Tuning a minibinder against a TipAS domain

The target is a TipAS antibiotic-recognition domain-containing protein from Gluconobacter: MTPTSMKDVLNQYFTSDEQQRWQSMANSHFPLENRTEYAEQWETLIGQCEDALRRNVSPASDEAAALLANWKILQKPLQDATGPELWGKANRMYLERGNWETSERKLPFSPDVQAFIIAAARHQAVTP

The starting design is a 63-residue minibinder: NPFYYYSGYYPFLLSQEEWYAYTKLDLYIVLKQPKTKQNKRIIRILKRIIKRIEKRMKEQQQQ

The two are predicted to dock like this:
């Protein structure tokens, strides 16, 4: 049984060539050991964000700022490797998740986690 | 086929269900390799990730 894939969603946002470029960059940056460690780092961070949400941590707090800083650190290798055009398309896809996300095809982080990180980022952008 | 997937892009371009499947496939693959110190570490990490994903999926089904 093949899991419900993101392929139909990716086709809405990325050309076939862009998807190939993304896969090539992933293969060069994340051999088995590196992708295993990277995935564990993301699972840990997502869990920390979920815990913060359960404790009603404010997106304006120092704790939220630290979680955002870690989010930026973890995403940076992908962000740098993809460049602004491909990264911008990925961000649009995630911002529009309400248009395509289903109970059978969910992102690994919830809309609430995403909103929390976005709110933390917006707070930092306006705070001197 | 694991090579069709963006395995290094967790969590950005794969669904939770795809990550679950590819994490299990990675575990299957490394379990057939020699049990070096590195491979034992990879096995431990993959098992932890799988357990966390399964817990999350179970919690989602109970909501």
């Amino acid at each position: 049984m093949t899991p419900t894939s993101m392929k139909d969603v990716l086709n809405q946002y990325f050309t076939s060539d862009e998807q190939q470029r993304w896969q090539s960059m992933a293969n060069s940056h994340f051999p088995l050991e590196n992708r295993t460690e990277y995935a564990e780092q993301w699972e840990t961070l997502i869990g920390q964000c979920e815990d913060a949400l359960r404790r009603n941590v404010s997106p304006a707090s120092d704790e939220a700022a630290a979680l955002l800083a870690n989010w930026k650190i973890l995403q940076k290798p992908l962000q740098d490797a993809t460049g602004p055009e491909l990264w911008g398309k990925a961000n649009r896809m995630y911002l529009e998740r309400g248009n395509w996300e289903t109970s059978e095809r969910k992102l690994p982080f919830s809309p609430d986690v995403q909103a929390f990180i976005i709110a933390a980022a917006r707070h930092q952008a306006v705070t001197p | 086929n694991p090579f069709y997937y963006y395995s290094g892009y967790y969590p950005f371009l794969l669904s939770q269900e795809e990550w679950y499947a590819y994490t299990k496939l990675d575990l299957y693959i490394v379990l057939k390799q020699p049990k070096t110190k590195q491979n034992k570490r990879i096995i431990r990490i993959l098992k932890r990730i799988i357990k966390r994903i399964e817990k999350r999926m179970k919690e989602q089904q109970q909501q």

The binder uses a loop and two helices. The loop reaches the target's hydrophobic Leu10, Phe14 and Trp22, and the first helix begins beside target Met6 and Pro108. The second helix follows an acidic stretch of the target, from Glu33 to Glu43. All structures and binding effects here are computed predictions, not experimental measurements. Each trial alters the best design so far, called the incumbent.

Would p.Leu46Gln with p.Arg56Tyr strengthen the binder's grip? In its second helix, Leu46 rests on target Thr36 and Arg56 forms a salt bridge with target Glu43. No, the predicted grip is far weaker. The variant has no reliable placement on the target. Losing a hydrophobic contact and losing a charge pair could each contribute.

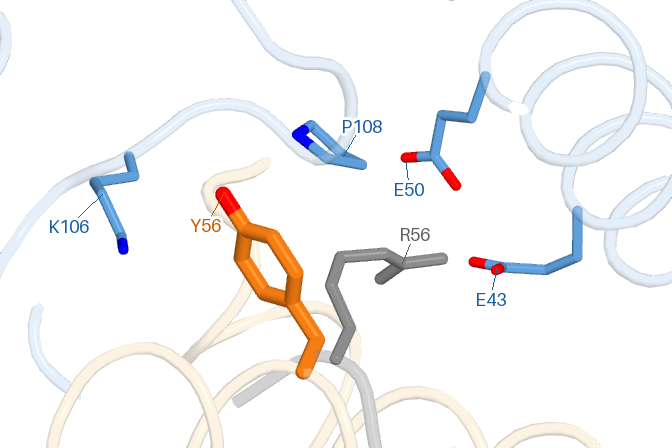
The p.Arg56Tyr site, with the old side chain gray, the new one orange, and target residues including Glu43 and Glu50 blue. The close-ups each come from a single predicted structure, whose polar contacts are dashed; the text goes by what most predictions agree on, which may be fewer bonds.

Which way does binding move with p.Phe12Ile and p.Gln16Gly? The binder's loop residue Phe12 has no consistent partner, while its first-helix Gln16 touches target Pro108 and shares a backbone hydrogen bond with target Lys106. Sharply downward, in the prediction. Ile12 gains a backbone hydrogen bond to target Tyr94, and Gly16 keeps the Lys106 bond but leaves Pro108. Glycine may also destabilize the helix, though neither substitution can be singled out.

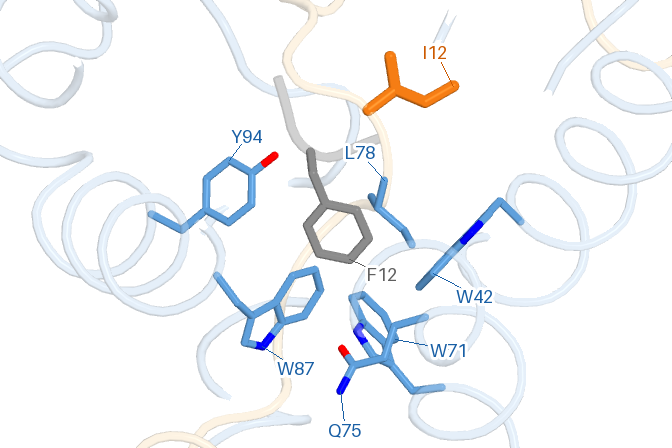
The p.Phe12Ile site, with target Trp42, Leu78 and Tyr94.

Is binding lower or higher after p.Ser15Asp and p.Glu18Tyr? Binder Ser15, in the loop, touches target Met6 and Arg105. Glu18, in the first helix, lies against target Pro3, Ser5 and Met6 and hydrogen-bonds to the Met6 backbone. Predicted binding is lower. Asp15 keeps its neighbors, but Tyr18 retains only packing against Met6, and the binder shifts. Glutamate may suit the target's exposed backbone better than a bulky ring does.

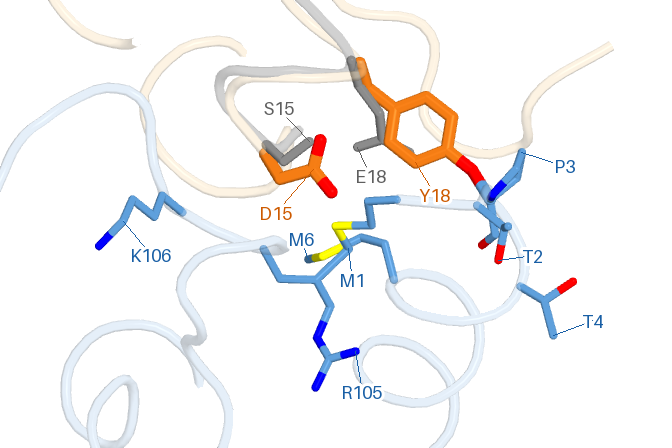
The p.Ser15Asp and p.Glu18Tyr sites, with target Pro3, Met6 and Arg105.

Does a variant with p.Tyr10Phe and p.Ser15Phe hold on more tightly? The binder's loop residue Tyr10 touches target Ala39 and Pro108 and hydrogen-bonds to Glu43, while Ser15 sits by target Met6 and Arg105. Seemingly not; its modelled grip loosens. The binder moves, with Phe10 reaching target Trp42 and Ile46, and Phe15 reaching target Val9, Trp100 and Leu107. The new packing may not repay the hydrogen bonds lost from binder Tyr10, Glu17 and Glu18.

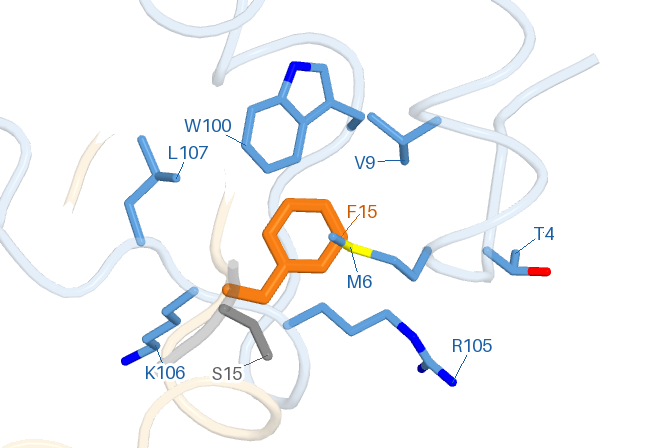
The p.Ser15Phe site, with target Met6, Val9, Trp100 and Leu107.

Which binds more tightly, the p.Arg56Glu variant or the incumbent, whose Arg56 pairs with target Glu43? The incumbent does, by a wide predicted margin. No dependable bound arrangement emerges for the variant. The substitution removes a salt bridge and brings a negative charge to an acidic surface, so repulsion is a likely factor.

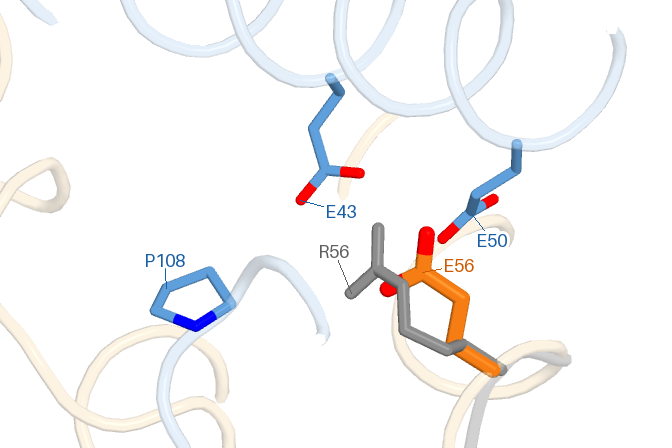
The p.Arg56Glu variant laid onto the earlier design's pose, with target Glu43, Glu50 and Pro108.

Would p.Leu13Met with p.Ile49Leu strengthen the grip? Binder Leu13, in the loop, meets target Leu10, Phe14 and Trp22, and Ile49, in the second helix, meets target Ala39 and Glu40. Yes, predicted binding strengthens, and both substitutions carry forward. Met13 extends its reach to target Ala90 and Met93, and Leu49 adds target Glu43. Flexible methionine and differently branched leucine may fit these surfaces better, but this trial cannot divide the credit.

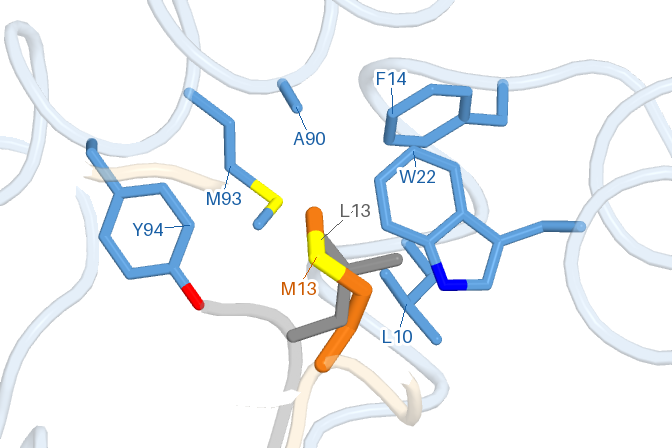
The p.Leu13Met site, with target Phe14, Trp22, Ala90 and Met93.

In which direction does binding change with p.Tyr5His, at a binder loop position with no lasting target contact? There is essentially no predicted change, and the incumbent stays. His5 only grazes target Gln23, so probably neither ring contributes much.

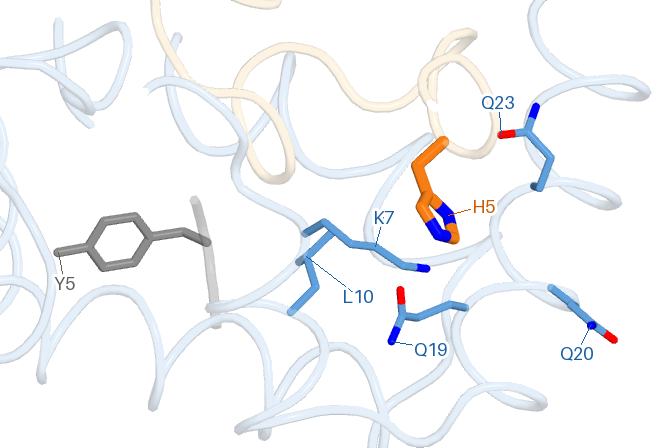
The p.Tyr5His site near target Gln19, Gln20 and Gln23, with the old binder laid onto the new pose.

Is binding lower or higher after p.Tyr4Phe? The binder's Tyr4 is another loop residue without a regular partner. Higher, by computation, and this variant becomes the incumbent. Phe4 settles against target Asn27, and binder Tyr6 gains a hydrogen bond to target Arg35. Without its hydroxyl, the ring may lie against the target more easily and help seat the neighboring loop.

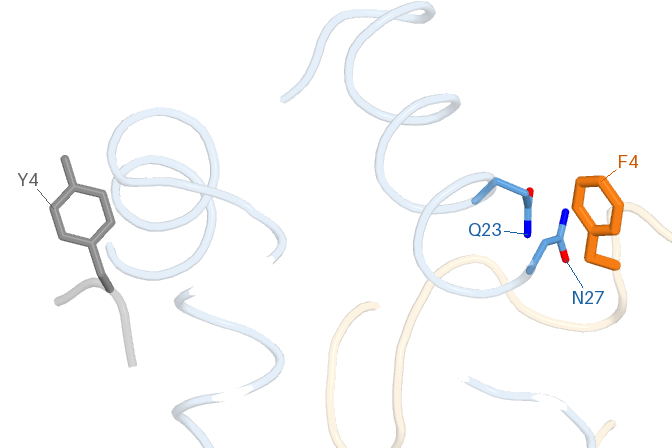
The p.Tyr4Phe site near target Gln23 and Asn27, with the old binder laid onto the new pose.

Does the p.Phe12Leu variant hold on more tightly? In the current incumbent, binder Phe12 nestles among target Trp42, Leu78, Tyr94 and Phe109. Seemingly not; the predicted hold loosens. Leu12 keeps Tyr94 and Phe109 and adds a backbone hydrogen bond to Tyr94, but no longer reaches Trp42 or Leu78. This largely aromatic pocket appears to prefer a broad ring.

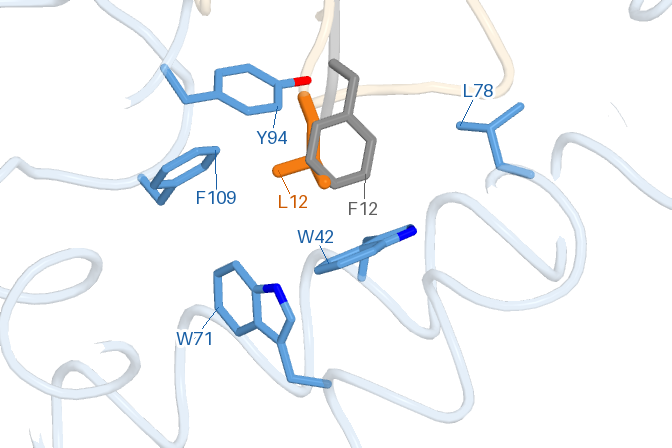
The p.Phe12Leu site, with target Trp42, Leu78, Tyr94 and Phe109.

Which binds more tightly, the p.Leu49Ile variant or the incumbent, whose Leu49 covers target Ala39 and Glu43? The incumbent, and the computed gap is large. Ile49 touches both residues and target Glu40 too, so its own contacts do not explain the drop. Farther off, binder Tyr6, Tyr9 and Tyr10 lose interactions, suggesting that branching near the backbone disturbs how helix and loop sit together. This reversal isolates leucine as important in the present design.

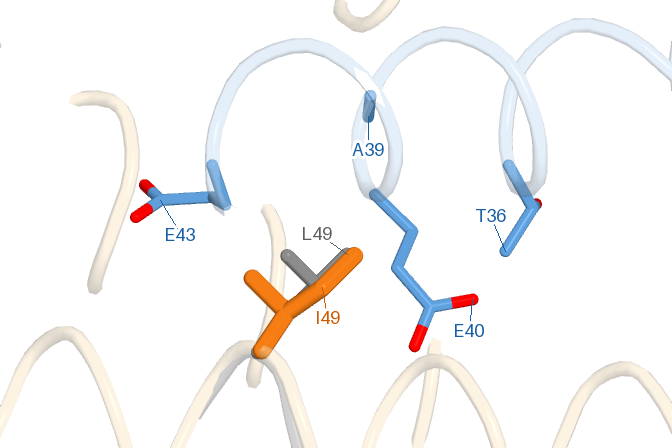
The p.Leu49Ile site, with target Thr36, Ala39, Glu40 and Glu43.

Would p.Tyr6Trp with p.Gln38Asn strengthen the grip? Binder Tyr6 leans on target Arg35 and hydrogen-bonds to it, while its backbone bonds to target Gln23. Gln38, in the second helix, touches target Glu33. No, predicted binding stays roughly where it was, and neither is kept. Trp6 preserves the backbone bond but leaves Arg35. Meanwhile Glu33 gains a hydrogen bond from Asn38 and a salt bridge from binder Arg41, which may offset the loss.

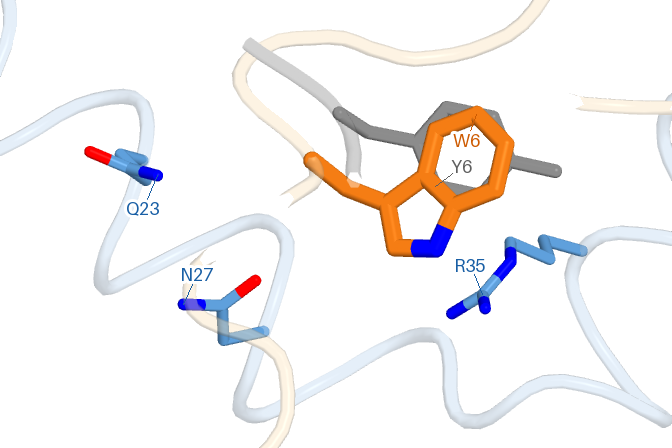
The p.Tyr6Trp site, with target Gln23, Asn27 and Arg35.

Which way does binding go with p.Pro11Leu and p.Phe12Met? The binder's loop residue Pro11 fits against target Trp42, Ile46, Pro108 and Phe109, next to Phe12 in its aromatic pocket. Steeply downward, the model predicts. Leu11 merely brushes target Tyr94, and Met12 engages only that same residue. The pair gives up most of its hydrophobic packing, and losing proline's rigidity may add to the cost.

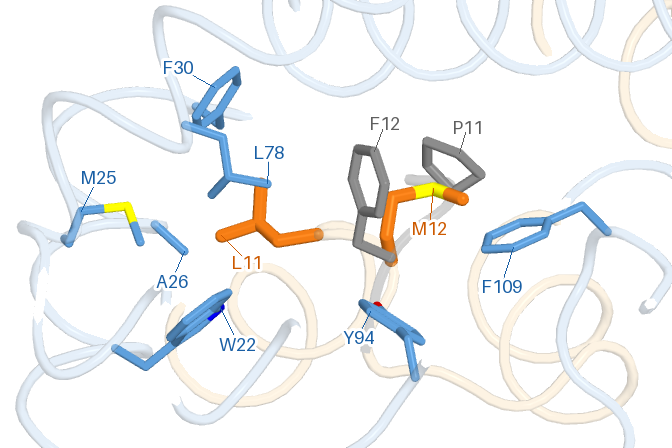
The p.Pro11Leu and p.Phe12Met sites near target Leu78, Tyr94 and Phe109, with the old binder laid onto the new pose.

Is binding lower or higher after p.Phe4Tyr and p.Met13Phe? Binder Phe4 rests on target Asn27, while Met13 now touches target Phe14 and Trp22 and makes a backbone hydrogen bond to Tyr94. Neither; predicted binding is essentially the same, so the incumbent remains. Tyr4 loses its contact, and Phe13 trades Phe14 for target Leu10, Leu78, Ala90 and Met93. Since tyrosine fares worse at position 4 in the earlier comparison, Phe13 may be compensating, though it is not tested alone.

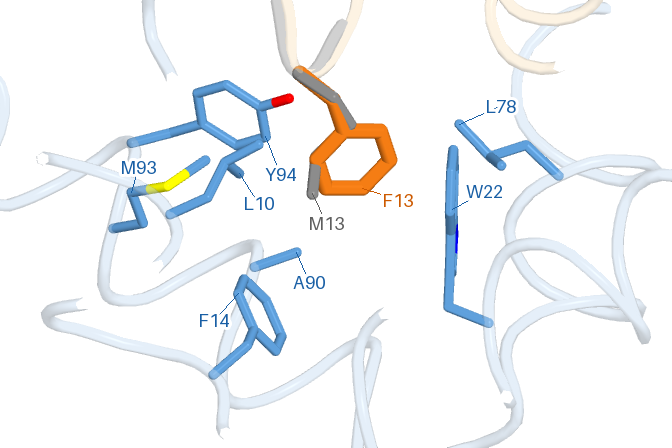
The p.Met13Phe site, with target Leu10, Trp22, Leu78 and Met93.

Does a variant with p.Pro11Tyr and p.Glu17Leu hold on more tightly? Binder Pro11 occupies the patch around target Trp42 and Phe109, and Glu17, in the first helix, touches target Thr4. Seemingly not; its computed grip is far looser. Leu17 still meets Thr4, and Tyr11 packs broadly and hydrogen-bonds to target Glu43 and Tyr94. However, binder Tyr9 and Tyr10 lose packing, so the larger ring may win its contacts at its neighbors' expense.

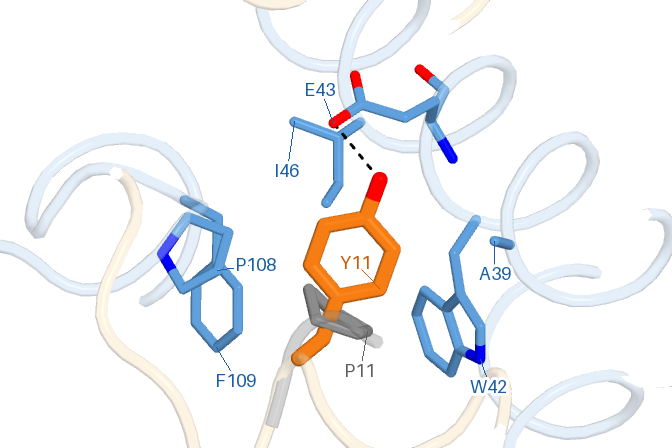
The p.Pro11Tyr site, with target Trp42, Glu43, Ile46 and Pro108.

Which binds more tightly, the p.Leu49Tyr variant or the incumbent, with Leu49 against target Ala39 and Glu43? The incumbent is predicted to bind far more tightly. The variant cannot be placed with any certainty. Tyrosine is plausibly too large for the space between the binder and target helices.

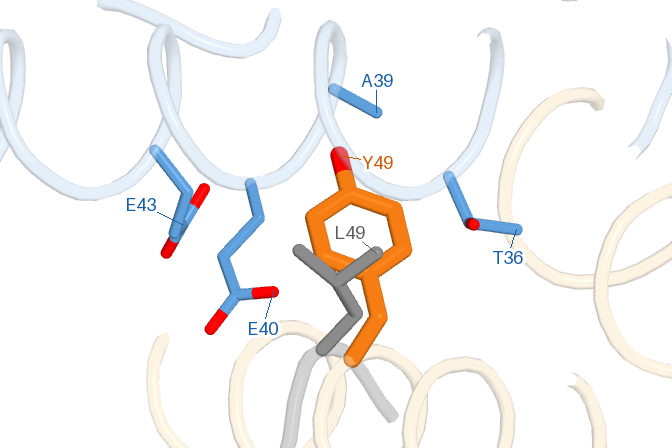
The p.Leu49Tyr site, with target Thr36, Ala39, Glu40 and Glu43.

Would p.Tyr9Gly with p.Leu49Ile strengthen the grip? The binder's loop residue Tyr9 lies among target Met25, Ala26, Phe30, Tyr38 and Leu78 and hydrogen-bonds to the Met25 backbone. Leu49 covers target Ala39 and Glu43. No, the modelled grip weakens greatly. Gly9 hardly reaches Ala26, Ile49 again adds target Glu40, and the binder shifts. Because p.Leu49Ile is very costly alone, glycine's share is uncertain.

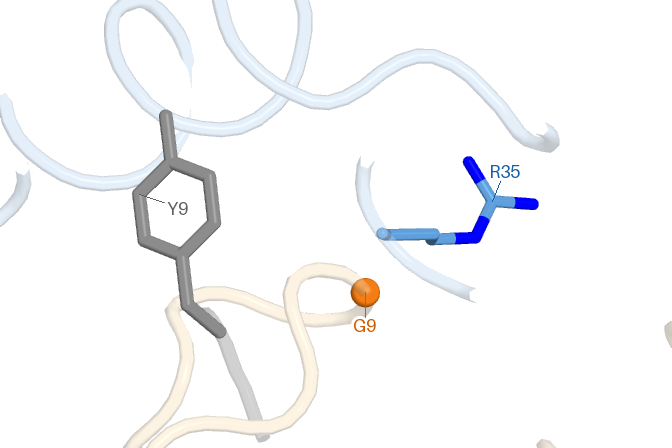
The p.Tyr9Gly site and target Arg35, with the old binder laid onto the new pose.

In which direction does binding move with p.Tyr9Leu, which replaces that same ring in the pocket around target Met25 and Phe30? There is no clear predicted change, and the incumbent stays. Leu9 keeps target Ala26, Phe30 and Tyr38 while losing Met25 and Leu78. The remaining hydrophobic contact appears sufficient, even without tyrosine's hydrogen bond.

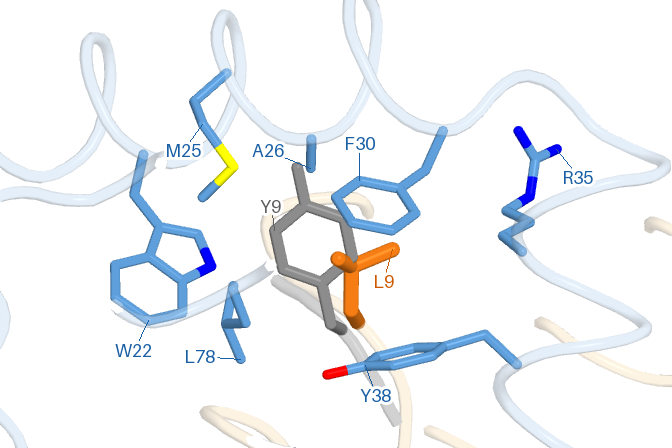
The p.Tyr9Leu site, with target Met25, Ala26, Phe30 and Tyr38.

The best design overall carries p.Tyr4Phe, p.Leu13Met and p.Ile49Leu. It is predicted to bind far better than the starting design, with a confidently modelled interface.

Its sequence is: NPFFYYSGYYPFMLSQEEWYAYTKLDLYIVLKQPKTKQNKRIIRILKRLIKRIEKRMKEQQQQ

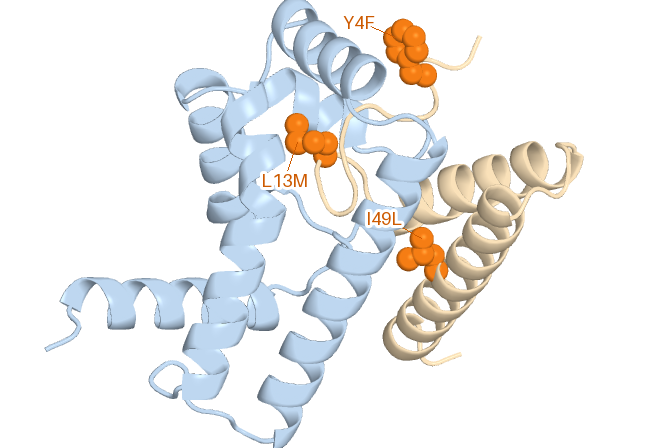
The whole final complex, with the target pale blue, the binder pale orange, and side chains that differ from the start as orange spheres.

The predictions favor a binder whose loop fills the target's hydrophobic pockets. Binder Pro11 and an aromatic Phe12 suit the patch around target Trp42 and Phe109. Position 13 takes methionine, or possibly phenylalanine, beside target Trp22, and position 9 accepts tyrosine or leucine. Phenylalanine is preferred to tyrosine at position 4, against target Asn27. The best design also retains hydrogen bonds from binder Tyr10 to target Glu43, and from binder Gln16 and Glu18 to the target's backbone.

Along the second helix, the predictions favor leucine specifically at position 49 and a positive side chain at position 56, where arginine pairs with target Glu43 and Glu50. Binder Arg41 and Arg48 meet further target glutamates, while Ile42, Ile45 and Leu46 cover target Thr36. The results argue against a negative charge at 56, isoleucine or tyrosine at 49, and smaller nonaromatic side chains at 12. Replacing Pro11 also looks risky, though that evidence comes only from paired substitutions. Extra contacts at one position are a poor guide to predicted binding when the rest of the loop loses its fit.